The starting design is a 74-residue minibinder modelled against an ABC-type transport auxiliary lipoprotein family protein from Brachymonas, or possibly one domain of it.

Target sequence: MMRLPFLRASRVGLLLAAAALASACSILPEKEPVDTYALPGTLSQRAAGVYSAGISPALRVVRPVAGGAIAGKRIVVMPEPDQLSVYQGAVWSEPAAQLVRDRIVDAFLADGRLPSITTDEGVMAHADLLLSSQLRDFQSVYENGQPVVVVRLDAHLLNASTNRIIASRSFSHRHSVIGKEVPQVVQAFGAATDSVAQDLVDWAVQHAATR

Starting design: SFADLVERYNRNPTVELSPDGKTATVTLTDEDGNSESRTLTLLRRRKSSNGSFDYYRLRDDDGEVFLAVVPADQ

The binder's fifth strand lies alongside the target, with V65, L67 and V69 making backbone hydrogen bonds to the stretch from target G49 to G54. Binder F2, V6 and F66 gather around target V50, while Y55 and R46 reach target A110 and L109 in a nearby helix.

All structures and effects on binding here are computed estimates, untested by experiment. Each variant is compared with the parent sequence, the best design up to that point.

What does S52D/Y55F do in a loop and the fourth strand?

Prediction: Binding strengthens, and this becomes the parent sequence. Position 52 has no steady contact before or after. Removing the hydroxyl at 55 trades hydrogen bonds to target Q45 and A110 for packing on L109, a natural partner for a nonpolar ring. The pose shifts: binder R46 gains a salt bridge to target D106, while binder R57 loses hydrogen bonds. Neither swap can be credited alone.

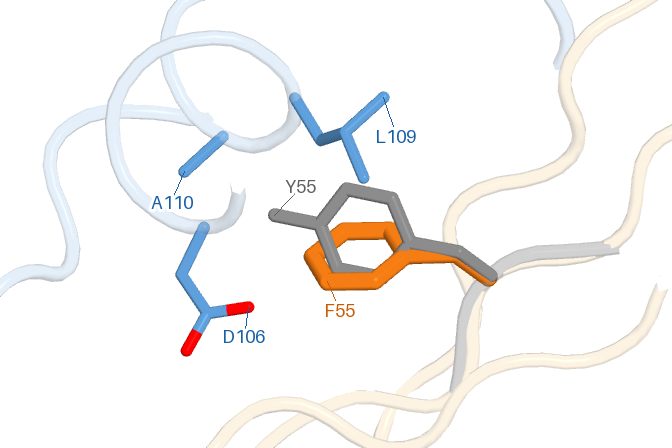
Y55F near target D106, L109 and A110, with the old binder laid onto the new pose, the old side chain gray, the new one orange and target residues blue. Here and below, any dashes link polar atoms that lie close in one sampled model; only those that persist from model to model count as bonds in the text.

How does V69M fare in the fifth strand?

Prediction: It is a much poorer predicted binder. The backbone bond to target G49 survives, but methionine leaves valine's partner, target Y51, for L43 and A110. A compact, branched side chain probably suits this strand better than a long, flexible one.

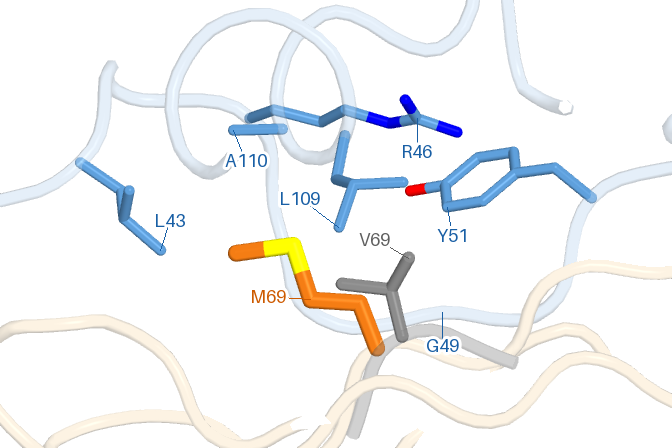
V69M with target L43, R46, G49, Y51, L109 and A110.

What about the loop swap K22R?

Prediction: The variant is superior by the score and becomes the parent sequence. Both residues are positive, and neither steadily touches the target. Elsewhere, binder F66 stops packing on target Y51, which does not explain the gain.

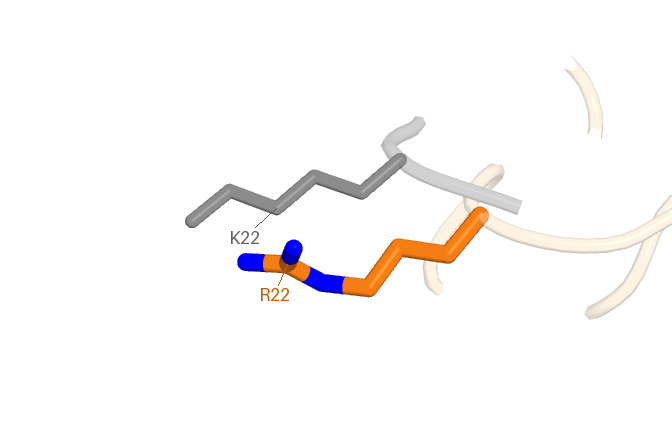
K22R, with no target residue close enough to draw.

What happens with L17Q/F53A/D54W in the first and fourth strands?

Prediction: Binding weakens sharply. Of the original residues only F53 touches the target, at S44. The variant cannot be placed reliably, so the effects of removing that ring, making 17 polar and enlarging 54 stay unresolved.

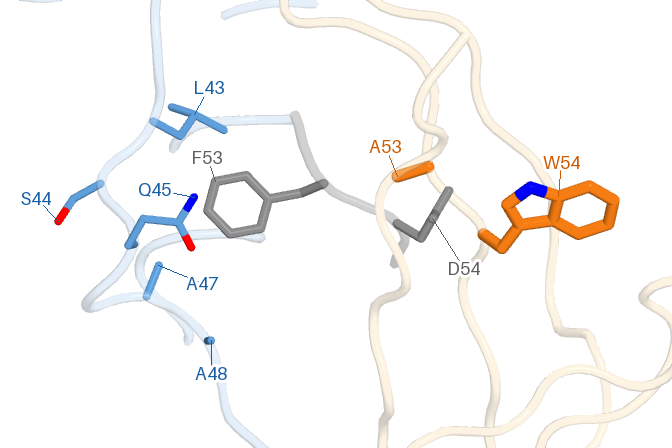
F53A/D54W laid onto the earlier pose, near target L43, S44, Q45, A47 and A48.

How does F53A/D61A compare?

Prediction: It is far inferior by the score. Alanine at 53 loses the ring's contact with target S44, and loop position 61 makes no lasting contact either way. Binder R46 also lets go of target D102 and V105, though the responsible swap is unclear.

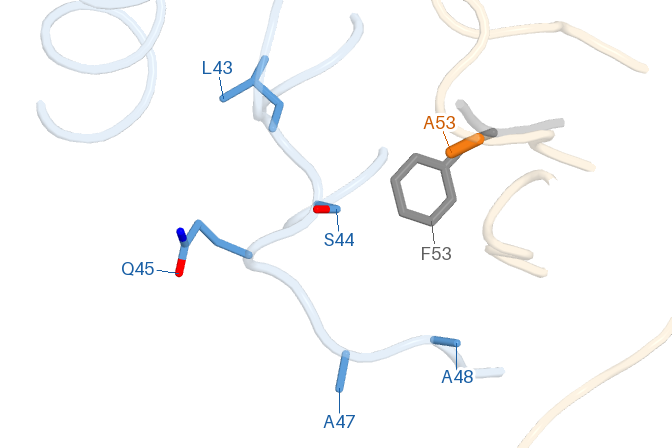
F53A with target L43, S44, Q45, A47 and A48.

What does V65K/L67F/A68R do to the fifth strand?

Prediction: The result is a far poorer predicted binder. In the parent sequence, V65 rests on target A53, L67 on L109 and P115, and A68 only grazes G49 and V50. Two long, charged side chains and a ring may crowd this largely nonpolar seam, but no dependable pose emerges to check.

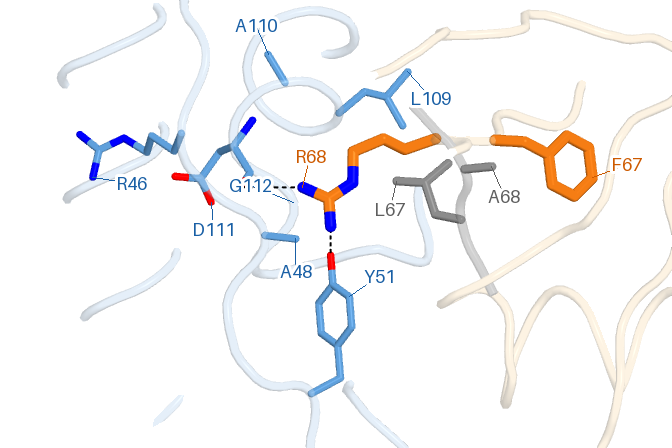
A68R/L67F with target R46, A48, Y51 and L109 through G112.

And N50W/V65Y/V69L, in a loop and that same strand?

Prediction: Binding is expected to weaken greatly. Binder N50 normally hydrogen bonds to the backbone of target G41, while the valines sit against target A53 and Y51. All three replacements are bulkier and could disturb that fit, although the new arrangement is uncertain.

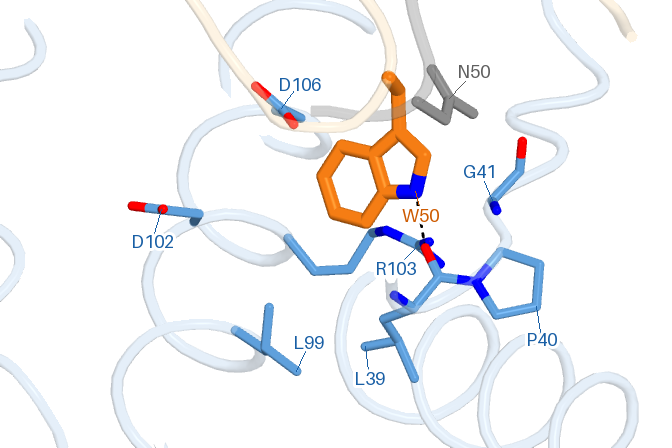
N50W with target L39, P40, G41, L99, D102, R103 and D106.

How does F55Y/R57S/L67I change things across the fourth and fifth strands?

Prediction: By the score, it is much inferior. Binder F55 and L67 both pack on target L109, while R57 just brushes P115 through I117. Restoring the hydroxyl and moving leucine's branch might upset that shared packing, but the model settles on no trustworthy pose.

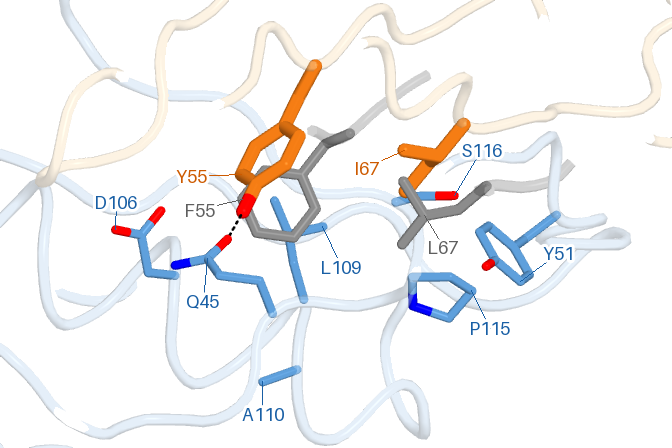
L67I/F55Y with target Q45, Y51, D106, L109, A110, P115 and S116.

What comes of R46W/V69Y in the third and fifth strands?

Prediction: These swaps weaken binding substantially. Binder R46 hydrogen bonds to target D102, packs on V105 and pairs its charge with D106. Tryptophan cannot form that salt bridge, and tyrosine adds bulk where valine meets target Y51. With the placement unresolved, either could be responsible.

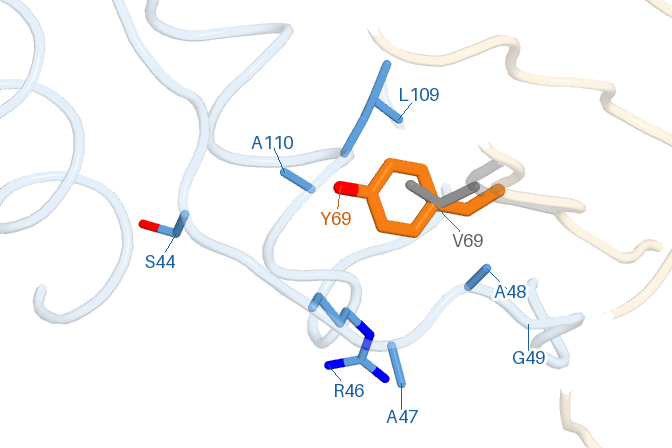
V69Y with target S44, R46 through G49, L109 and A110.

What is the effect of N10H/P13Y in the loop after the binder's helix?

Prediction: This is a considerably poorer predicted binder, with no clear docking position. Binder N10 hydrogen bonds to the backbone of target V50, and P13 lies against A48 and G49. Aromatic rings may fit badly so close to the target's main chain, and the loop also loses proline's rigidity.

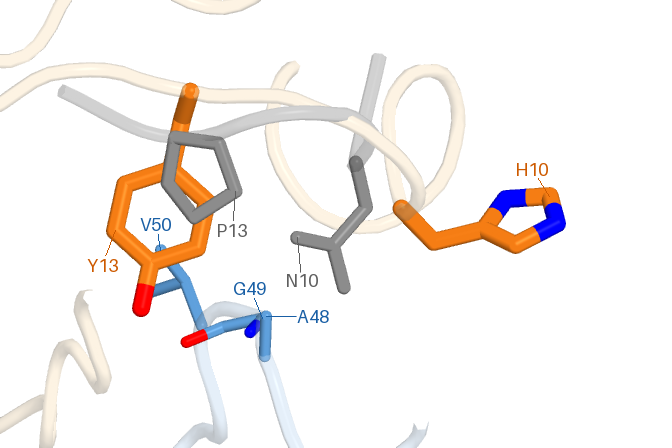
P13Y/N10H laid onto the earlier pose, near target A48, G49 and V50.

Where does D52S/R57K leave the design?

Prediction: It is far inferior by the score. Binder D52 only grazes target T42, and R57 skims P115 through I117; neither replacement holds a contact. Binder R46 also loses its bonds to target D102 and D106, so the effect may be indirect.

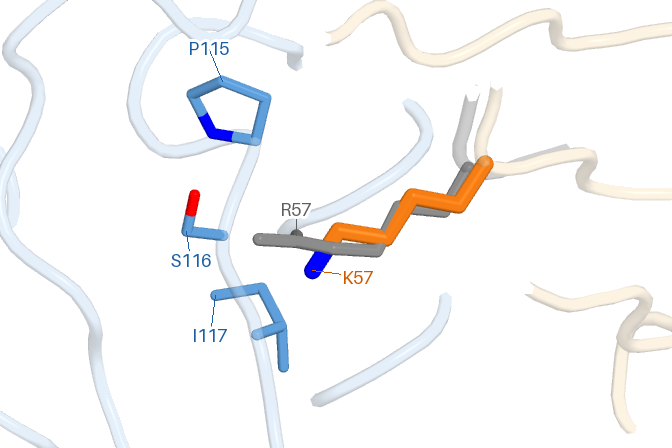
R57K with target P115, S116 and I117.

What does F53A do by itself?

Prediction: Alone, it weakens binding markedly. Alanine still touches target S44, but binder R46 loses its hold on target D102, V105 and D106. The ring seems to matter in this parent sequence, though these contacts do not establish why.

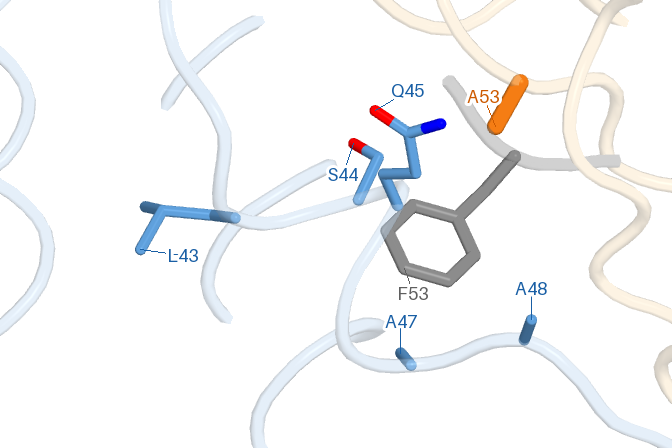
F53A near target L43, S44, Q45, A47 and A48.

How about R46H/S48N, in the third strand and the following loop?

Prediction: The pair makes a much poorer predicted binder. Both original residues meet target D106. Histidine is shorter than arginine and mostly neutral, so it probably cannot keep the salt bridge, while asparagine needs more room than serine. The modelled complex is too uncertain to confirm either idea.

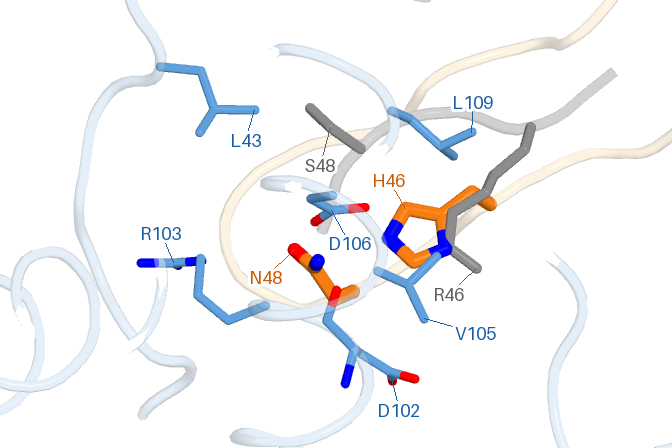
R46H/S48N laid onto the earlier pose, near target L43, D102, R103, V105, D106 and L109.

What follows from L67V alone?

Prediction: Binding weakens by a wide margin. Valine keeps the backbone bond to target Y51 and the packing on P115, but no longer reaches L109. Leucine's extra length apparently helps connect the paired strand to the target's helix.

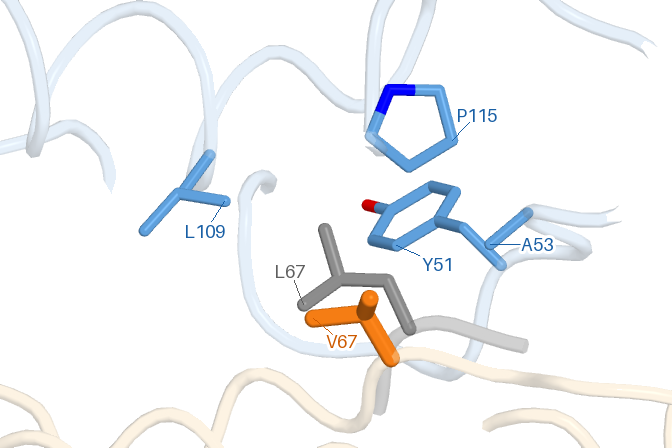
L67V with target Y51, A53, L109 and P115.

How does R46E/N50Q/A68S perform?

Prediction: It comes out greatly inferior by the score. Glutamate puts a negative charge where arginine pairs with target D106, making repulsion plausible. Glutamine lengthens the side chain that bonds to target G41, and serine adds polarity beside target V50. No credible pose is available to separate these effects.

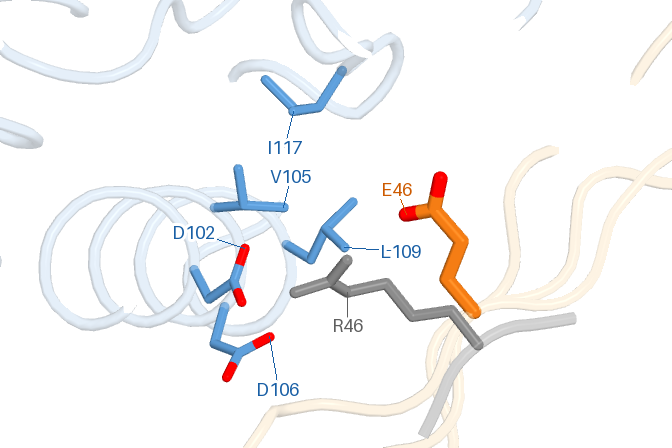
R46E laid onto the earlier pose, near target D102, V105, D106, L109 and I117.

What happens with E31D/F53A/D54W, in a loop and the fourth strand?

Prediction: This is a better predicted binder and becomes the parent sequence. None of the new residues steadily touches the target. Binder L28 now packs on target V50, and binder R46 leaves target D102, V105 and D106 for L109 and the backbone of I117. Losing those older contacts therefore cannot, by itself, explain the earlier setbacks. F53A/D54W fares very badly with L17Q and well with E31D, so context matters and no single swap earns the credit.

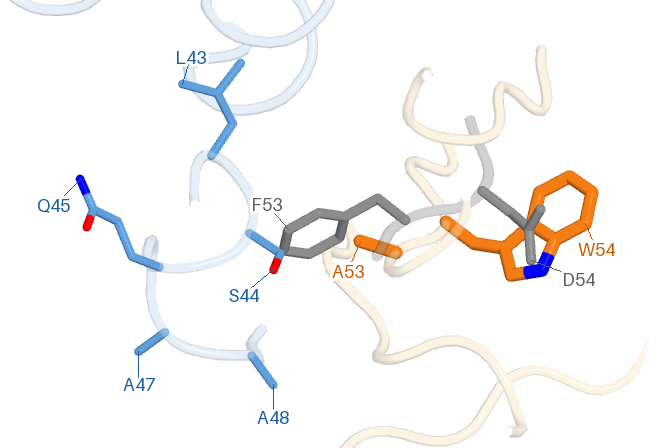
F53A/D54W with target L43, S44, Q45, A47 and A48.

That variant is the best overall. It carries K22R/E31D/S52D/F53A/D54W/Y55F, has a confidently modelled interface and is a far better predicted binder than the start.

Final design: SFADLVERYNRNPTVELSPDGRTATVTLTDDDGNSESRTLTLLRRRKSSNGDAWFYRLRDDDGEVFLAVVPADQ

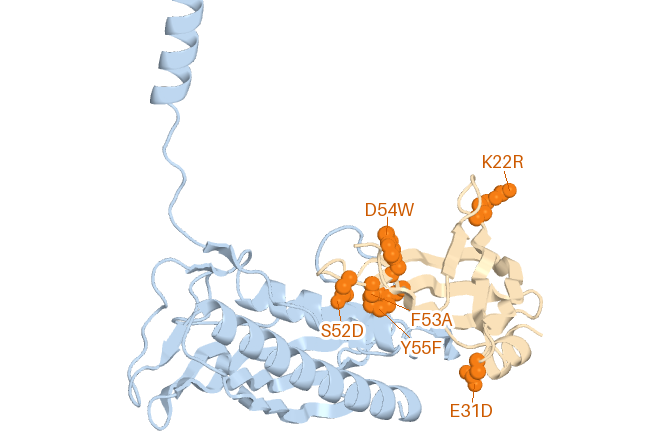
The whole final complex, with the target pale blue, the binder pale orange and side chains that differ from the start as orange spheres.

The predictions favor a binder that pairs a strand with target G49, Y51 and A53, using compact valines at 65 and 69 and leucine's reach at 67. Binder F2, V6, L28 and F66 give target V50 nonpolar company, with N10 and P13 fitted against the neighboring backbone. On the target's helix, L109 and A110 suit hydrophobic partners such as binder F55 and L67, while binder S49 hydrogen bonds to D106. Arginines at 46 and 57 combine packing with bonds to the target's backbone, and the salt bridge to D106 appears dispensable.

The predictions argue most directly against methionine at 69, valine at 67 and F53A on its own. Crowding the paired strand, putting rings at 10 and 13, and replacing either arginine also look unfavorable, though those swaps appear only in combinations.